The starting design was a 65-residue helical minibinder set against an archaeal dinitrogenase iron-molybdenum cofactor biosynthesis domain-containing protein.

Target: MKVAIPCNKEKMLVPLDQAELIVLYNDEDKSIVENENPGYGSKEATMSMVLREAPDVIAVKEGVMCPGSYMMSQGSIKYALVKSDSASDIIANKEYEDAKEELAEEIFAEND

Starting design: SNELSEREERIFREAYRFLEERGYVVALLFAEKIRRLLREGEGERARRLLRILVRHYRIKRRRAQ

From the binder's second helix, V26, L29, F30 and K33 covered a hydrophobic patch formed by target P67 and M71. On the third helix, I52 rested against target Y70, E105 and F108, and H56 against P67. Around them, basic side chains followed the target's acidic tail from E102 to D112.

All structures and effects here come from comparing computer predictions, and none was measured. Each trial added mutations to the incumbent, the best design up to that point.

## Trial 1: Positions 30 and 59

F30→M with I59→K was predicted to weaken binding. F30 had lain against target P67 and M71, and I59 against target E110. The variant could not be placed reliably, so neither mutation could be singled out, and both were dropped.

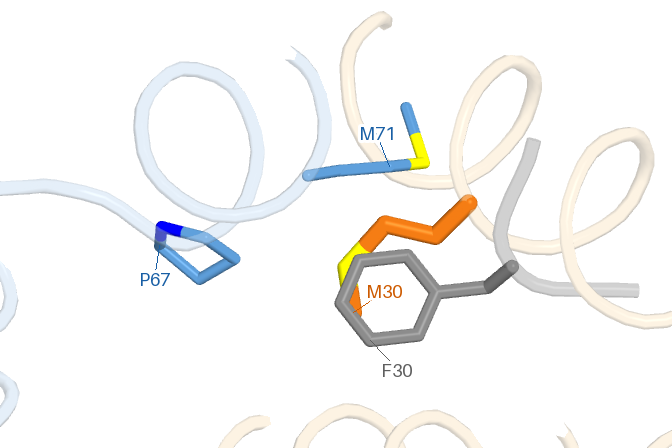
F30→M is shown with the old side chain in gray, the new one in orange, and target P67 and M71 in blue. Each close-up shows one of several predicted models, with close polar atoms joined by dashes; the description keeps to bonds found in a majority of the models.

## Trial 2: Position 33

K33→F scored about level with the incumbent. The ring kept lysine's contact with target M71 and also reached Q74, but the extra contact brought no evident benefit. K33 stayed.

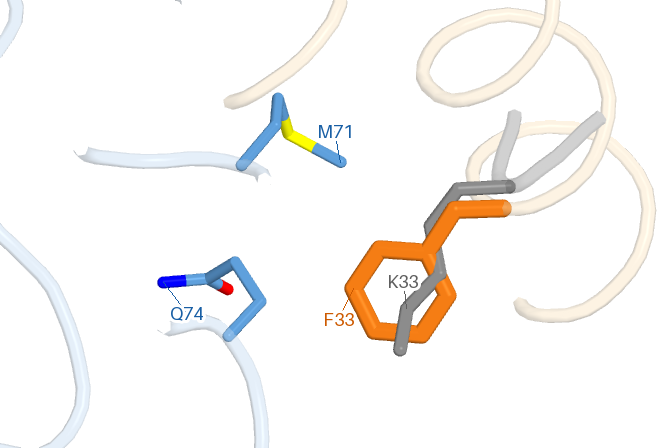
K33→F is shown beside target M71 and Q74.

## Trial 3: Positions 30, 49, 55 and 59

With F30→Y, L49→A, R55→D and I59→A, the modelled interface deteriorated, and no dependable pose emerged. R55 had hydrogen-bonded to the target backbone at E105 and F108. Aspartate cannot donate those bonds and would probably be repelled by the acidic tail, although the other mutations may also have contributed. None was kept.

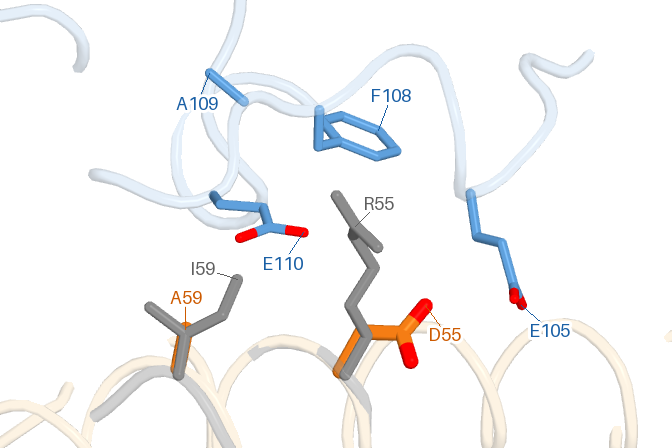
R55→D and I59→A are overlaid on the incumbent's pose, near target E105, F108 and E110.

## Trial 4: Positions 52, 56, 60 and 63

The combination of I52→Y, H56→N, K60→E and R63→T was expected to reduce affinity and was discarded. It altered both the central packing of the third helix and the two residues that had hydrogen-bonded to the target backbone from E110 to D112. Crowding at position 52 or repulsion at position 60 is plausible, but the variant's placement was too uncertain to tell.

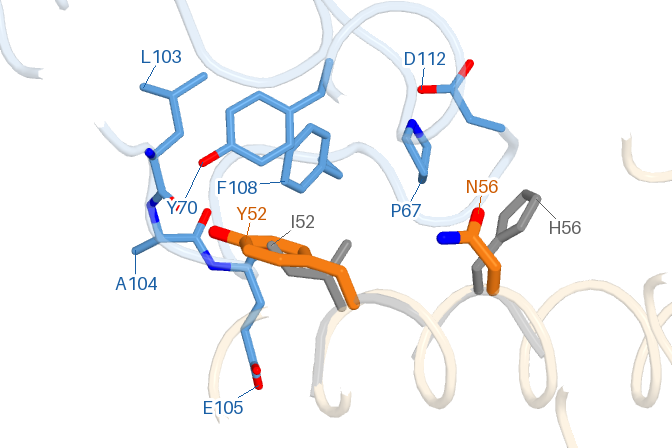
I52→Y and H56→N are laid onto the incumbent's pose, with target P67, Y70, E105 and F108.

## Trial 5: Positions 26 and 59

Predicted binding was weaker with V26→L and I59→K, so the incumbent stood. V26 had touched target P67, and the variant found no convincing pose. Lysine near target E110 might look attractive, yet both variants containing I59→K fell behind. Its own effect was never isolated.

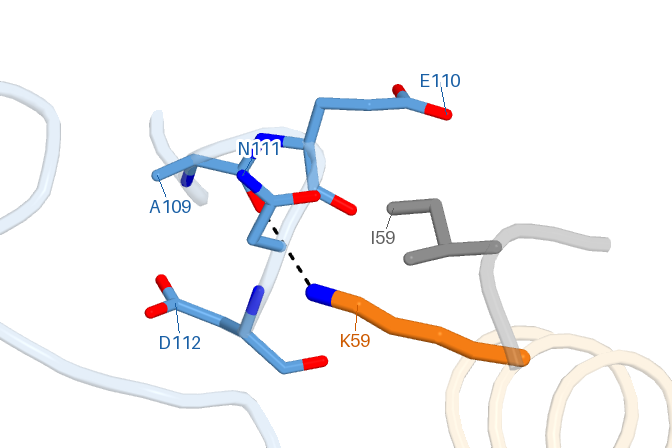
I59→K appears alongside target residues A109 to D112.

## Trial 6: Positions 30 and 48

F30→I with R48→Y scored below the incumbent and was set aside. The pair removed a ring from the target's hydrophobic patch and the charge behind a salt bridge to target E102. Either loss could have mattered, and there was no trustworthy pose from which to read new contacts.

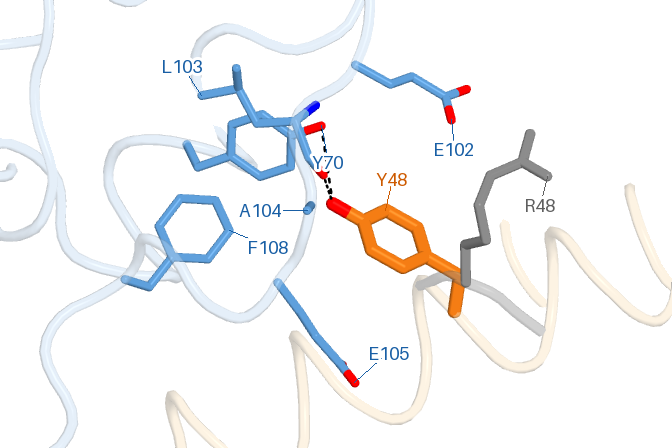
R48→Y is shown with target Y70, E102 and E105.

## Trial 7: Position 49

L49→I left predicted binding essentially unchanged. On the third helix, leucine had only grazed target Y70 and M71. Isoleucine settled against M71, while binder R63 lost its packing on target N111. The mutation was not adopted.

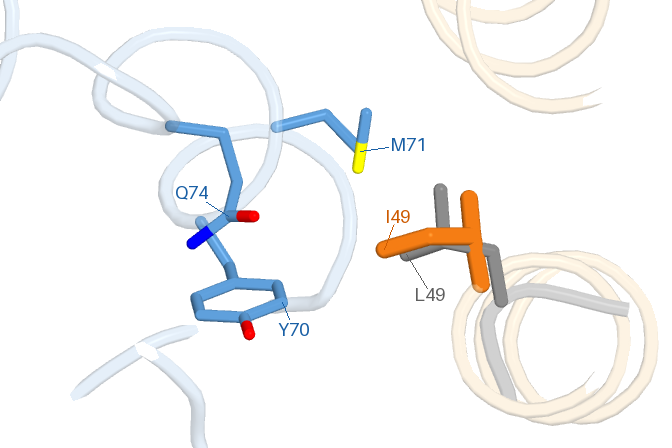
L49→I appears near target Y70, M71 and Q74.

## Trial 8: Positions 26, 29, 49 and 63

Together, V26→L, L29→A, L49→I and R63→E were predicted to weaken binding, and none was retained. The binder's position became uncertain. Since L49→I had been neutral alone, suspicion falls on altered packing over target P67 and M71, or on the new negative charge beside the acidic tail.

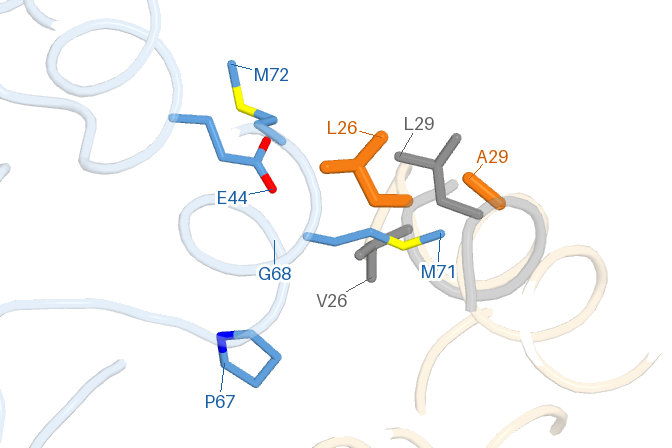
V26→L and L29→A are shown with target E44, P67, G68, M71 and M72.

## Trial 9: Position 63

R63→A made little difference to expected affinity. Arginine had hydrogen-bonded to the target backbone at E110 and N111, whereas alanine made no lasting contact. Those bonds apparently contributed little, perhaps because they joined two exposed chain ends. With nothing gained, R63 remained.

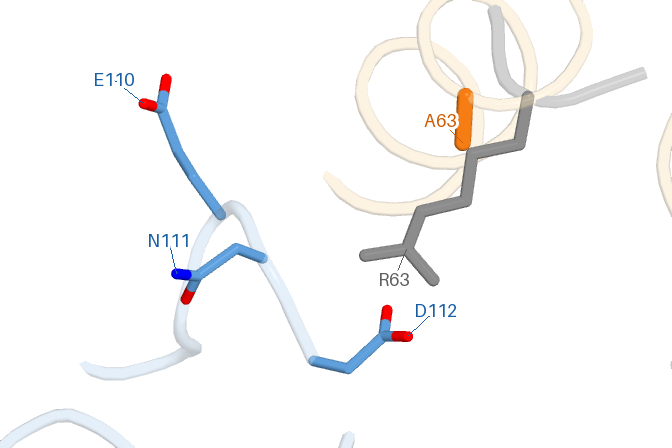
R63→A is shown next to target E110, N111 and D112.

## Trial 10: Position 52

The modelled interface deteriorated with I52→Q, which left the binder without a reliable pose. Isoleucine had nestled against target Y70, E105 and F108. A polar amide is probably a poor substitute for a branched hydrocarbon beside those two aromatic rings. The starting design remained the incumbent.

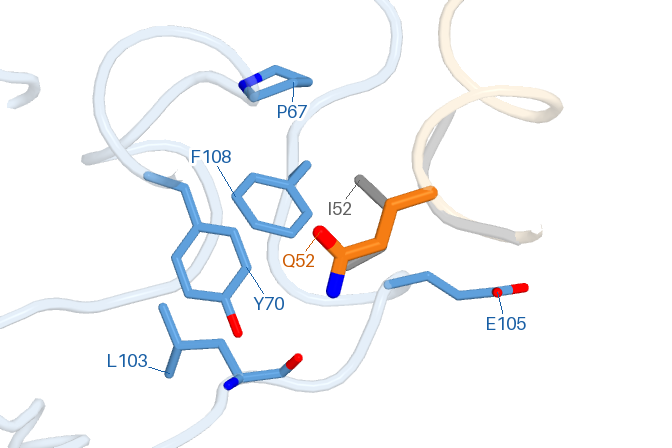
I52→Q is superimposed on the incumbent's pose, among target Y70, E105 and F108.

## Trial 11: Positions 24 and 55

With Y24→D and R55→K, predicted binding was much stronger, and this variant became the incumbent. Position 24, in a loop, had no persistent target contact before or after. K55 preserved arginine's hydrogen bonds to the target backbone at E105 and F108.

The differences lay elsewhere, because the pose shifted. Binder K33 gained a hydrogen bond to target Q74, I59 met target P67, and K60 formed a salt bridge with target E44, while R63 stopped packing against target N111. This reseating may explain the gain, but it cannot be assigned to either mutation alone.

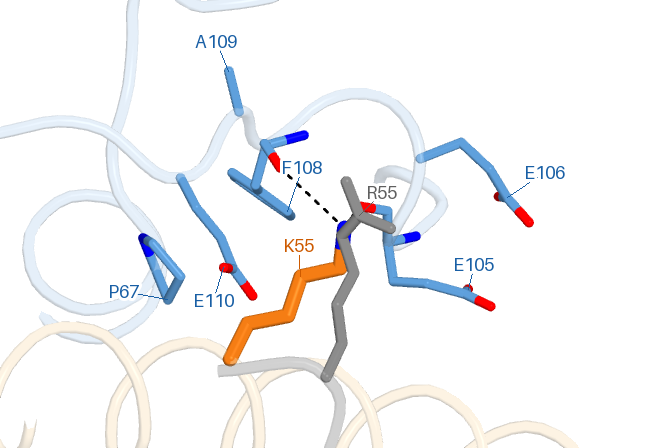
R55→K is shown with target P67, E105, F108 and E110.

## Trial 12: Position 30

On its own, F30→M scored below the new incumbent. Methionine held on to target M71 and reached Q74, but gave up P67. A flexible chain may cover this patch less effectively than a broad aromatic ring. F30 was retained.

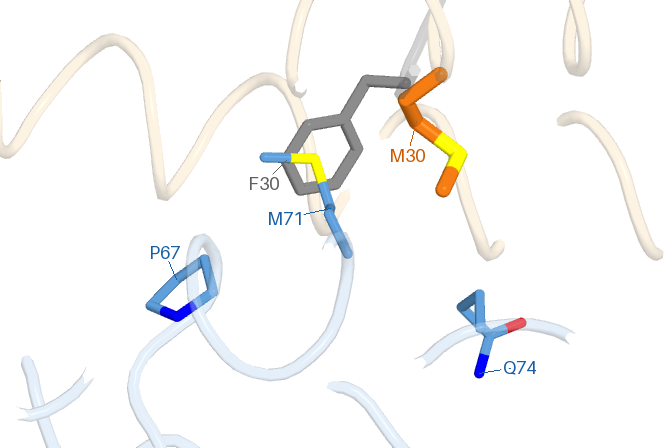
F30→M appears beside target P67, M71 and Q74.

## Trial 13: Positions 45, 52, 56 and 63

R45→N, I52→Y, H56→Y and R63→Y were expected to reduce affinity sharply and were rejected. R45 had formed a salt bridge with target E102, while I52 and H56 both leaned on target P67. Two tyrosines a helical turn apart may have overcrowded the center of the interface, though no credible pose was available to confirm it.

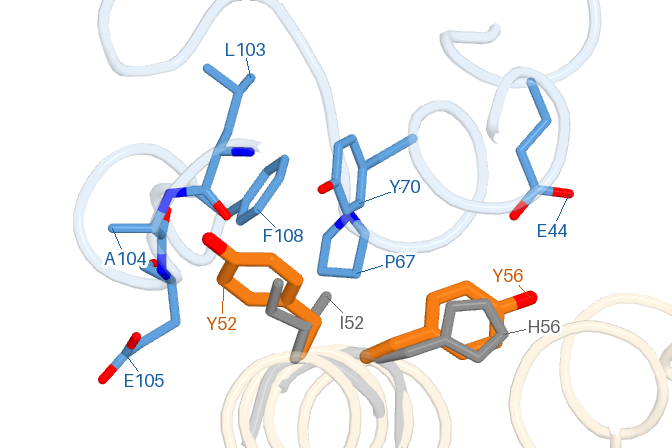
I52→Y and H56→Y are overlaid on the incumbent's pose, near target P67, Y70, E105 and F108.

## Trial 14: Position 26

V26→I was predicted to strengthen binding and was carried forward. In the shifted pose, valine had rested only on target M71. Isoleucine, one carbon larger, also reached target E44, G68 and M72, suggesting that it filled spare room. Leucine had appeared here in two variants that scored lower, but with other mutations and before the shift, so the two isomers were never fairly compared.

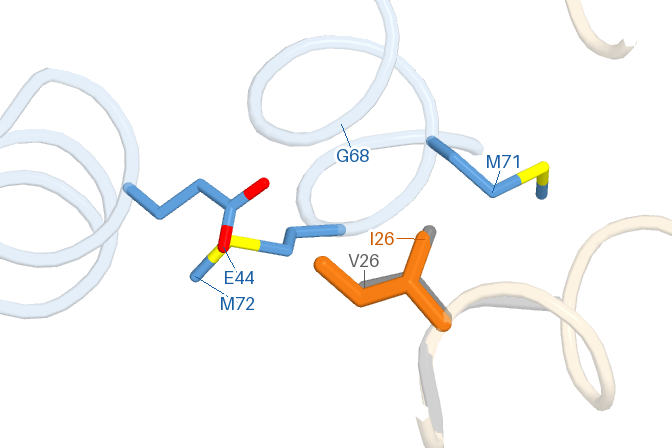
V26→I is shown among target E44, G68, M71 and M72.

## Trial 15: Positions 51 and 62

After R51→H and R62→E, the modelled interface deteriorated markedly, and both arginines were kept. R51 had packed and formed a salt bridge with target E105, which histidine scarcely reached. R62 had brushed target E110 to D112, where glutamate made no stable contact. The bond from binder K33 to target Q74 also disappeared. Lost charge complementarity with the acidic tail is a likely explanation.

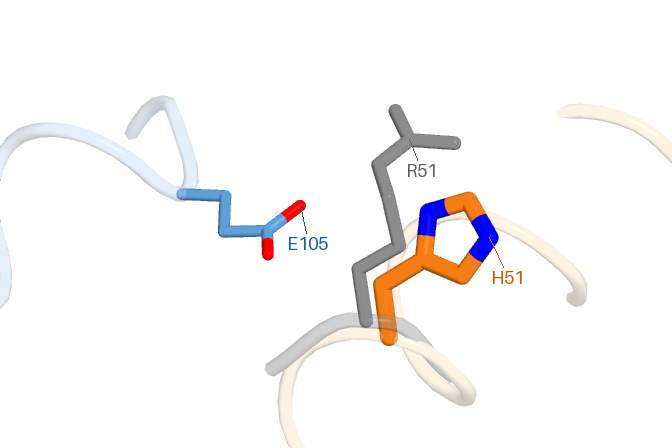
R51→H is shown with target E105.

## Trial 16: Positions 55 and 60

Predicted binding was weaker with K55→R and K60→R, so the lysines stayed. R60 kept the salt bridge to target E44. R55 formed one with target E105, touched P67 and F108, and hydrogen-bonded to the backbone at A109 instead of E105.

Other contacts appeared too, but binder I26 lost target E44 and G68, and L29 lost target M71. These exchanges do not clearly explain the result, which shows that conserving charge need not make mutations neutral.

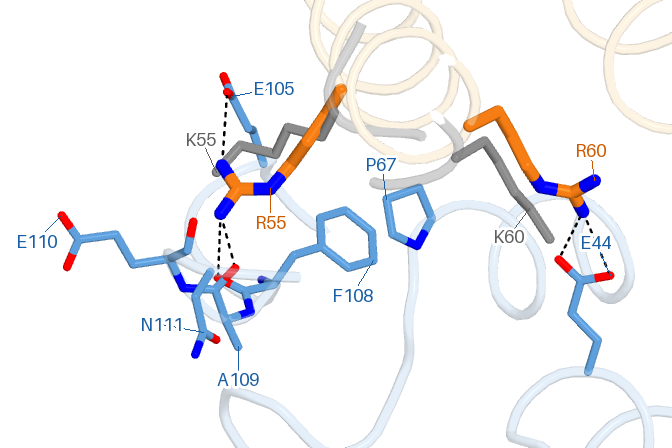
K55→R and K60→R appear with target E44, P67, E105, F108 and A109.

## Trial 17: Positions 30, 48, 58 and 59

The variant carrying F30→I, R48→H, R58→E and I59→S scored far below the incumbent and was dropped. I30 retained target M71 but lost P67. H48 exchanged a salt bridge with target E102 for packing on E102 and Y70 and a hydrogen bond to Y70. S59 gave up isoleucine's hold on target P67 and D112, and position 58 had no regular partner in either form. Smaller side chains and less positive charge probably outweighed the packing gained elsewhere.

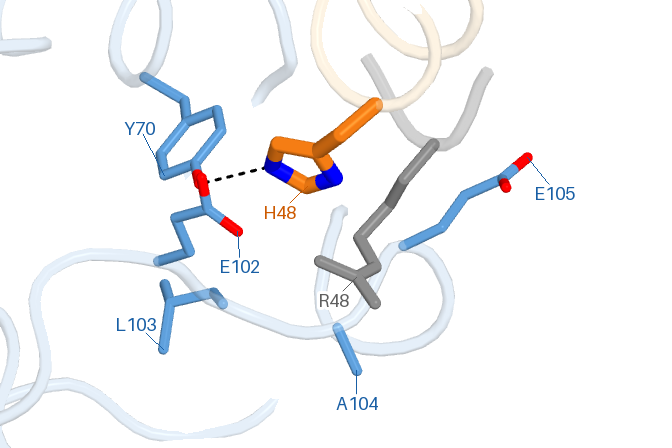
R48→H is shown near target Y70 and E102.

## Trial 18: Positions 20, 30, 42 and 45

E20→A, F30→W, E42→K and R45→K were together expected to enhance affinity, and all were adopted. Where phenylalanine had covered target P67 and M71, tryptophan spanned Y70, M71 and Q74. K45 maintained the salt bridge to target E102. Binder I52 and H56 gained contact with target M71, although I26 and L29 lost some packing.

Position 20 in the first helix and position 42 in a loop made no sustained target contact, but replacing their glutamates made the binder more positive. The larger ring, the charge or both could account for the gain.

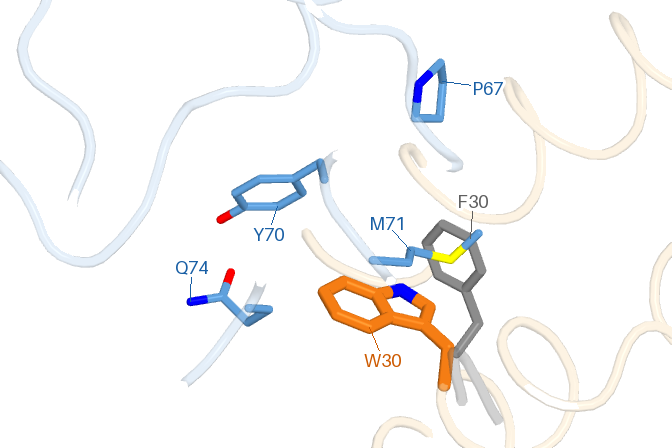
F30→W is shown with target P67, Y70, M71 and Q74.

## The resulting design

The best design overall carried E20→A, Y24→D, V26→I, F30→W, E42→K, R45→K and R55→K. Its predicted binding was much stronger than that of the starting design, and its interface was modelled with confidence.

Final design: SNELSEREERIFREAYRFLAERGDVIALLWAEKIRRLLREGKGEKARRLLRILVKHYRIKRRRAQ

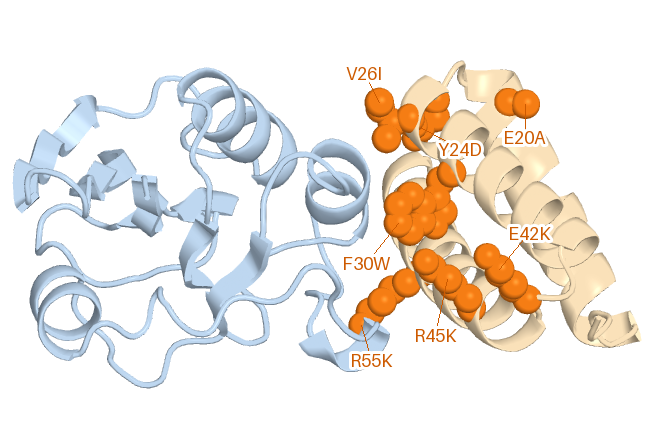
The whole final complex shows the target in pale blue and the binder in pale orange, with side chains that differ from the start as orange spheres.

## What this target wants from a binder

The predictions favor a hydrophobic center over target P67, Y70, M71 and F108. Single mutations give the clearest guidance: isoleucine was preferred to valine at binder position 26, isoleucine to glutamine at 52, and an aromatic ring to methionine at 30. Tryptophan served at 30 in the best design, though it was never tested alone. H56 and I59 completed the packing.

Around that center, the predictions favor positive side chains facing the target's acids. In the final model, binder K45 paired with target E102, K55 with E105, K60 with E44 and D112, and R63 with D112. K55 and R62 also hydrogen-bonded to the backbone of the target's tail, and R51 lay against target E105. Binder D24 and K55 are best kept together, since their large predicted gain came as a pair.

The predictions argue against acidic residues along the binding face of the third helix, tyrosine at 52, and small or charged replacements for I59, although all of that evidence came from combined mutations. Extra contacts alone, as at position 33, did not ensure stronger predicted binding.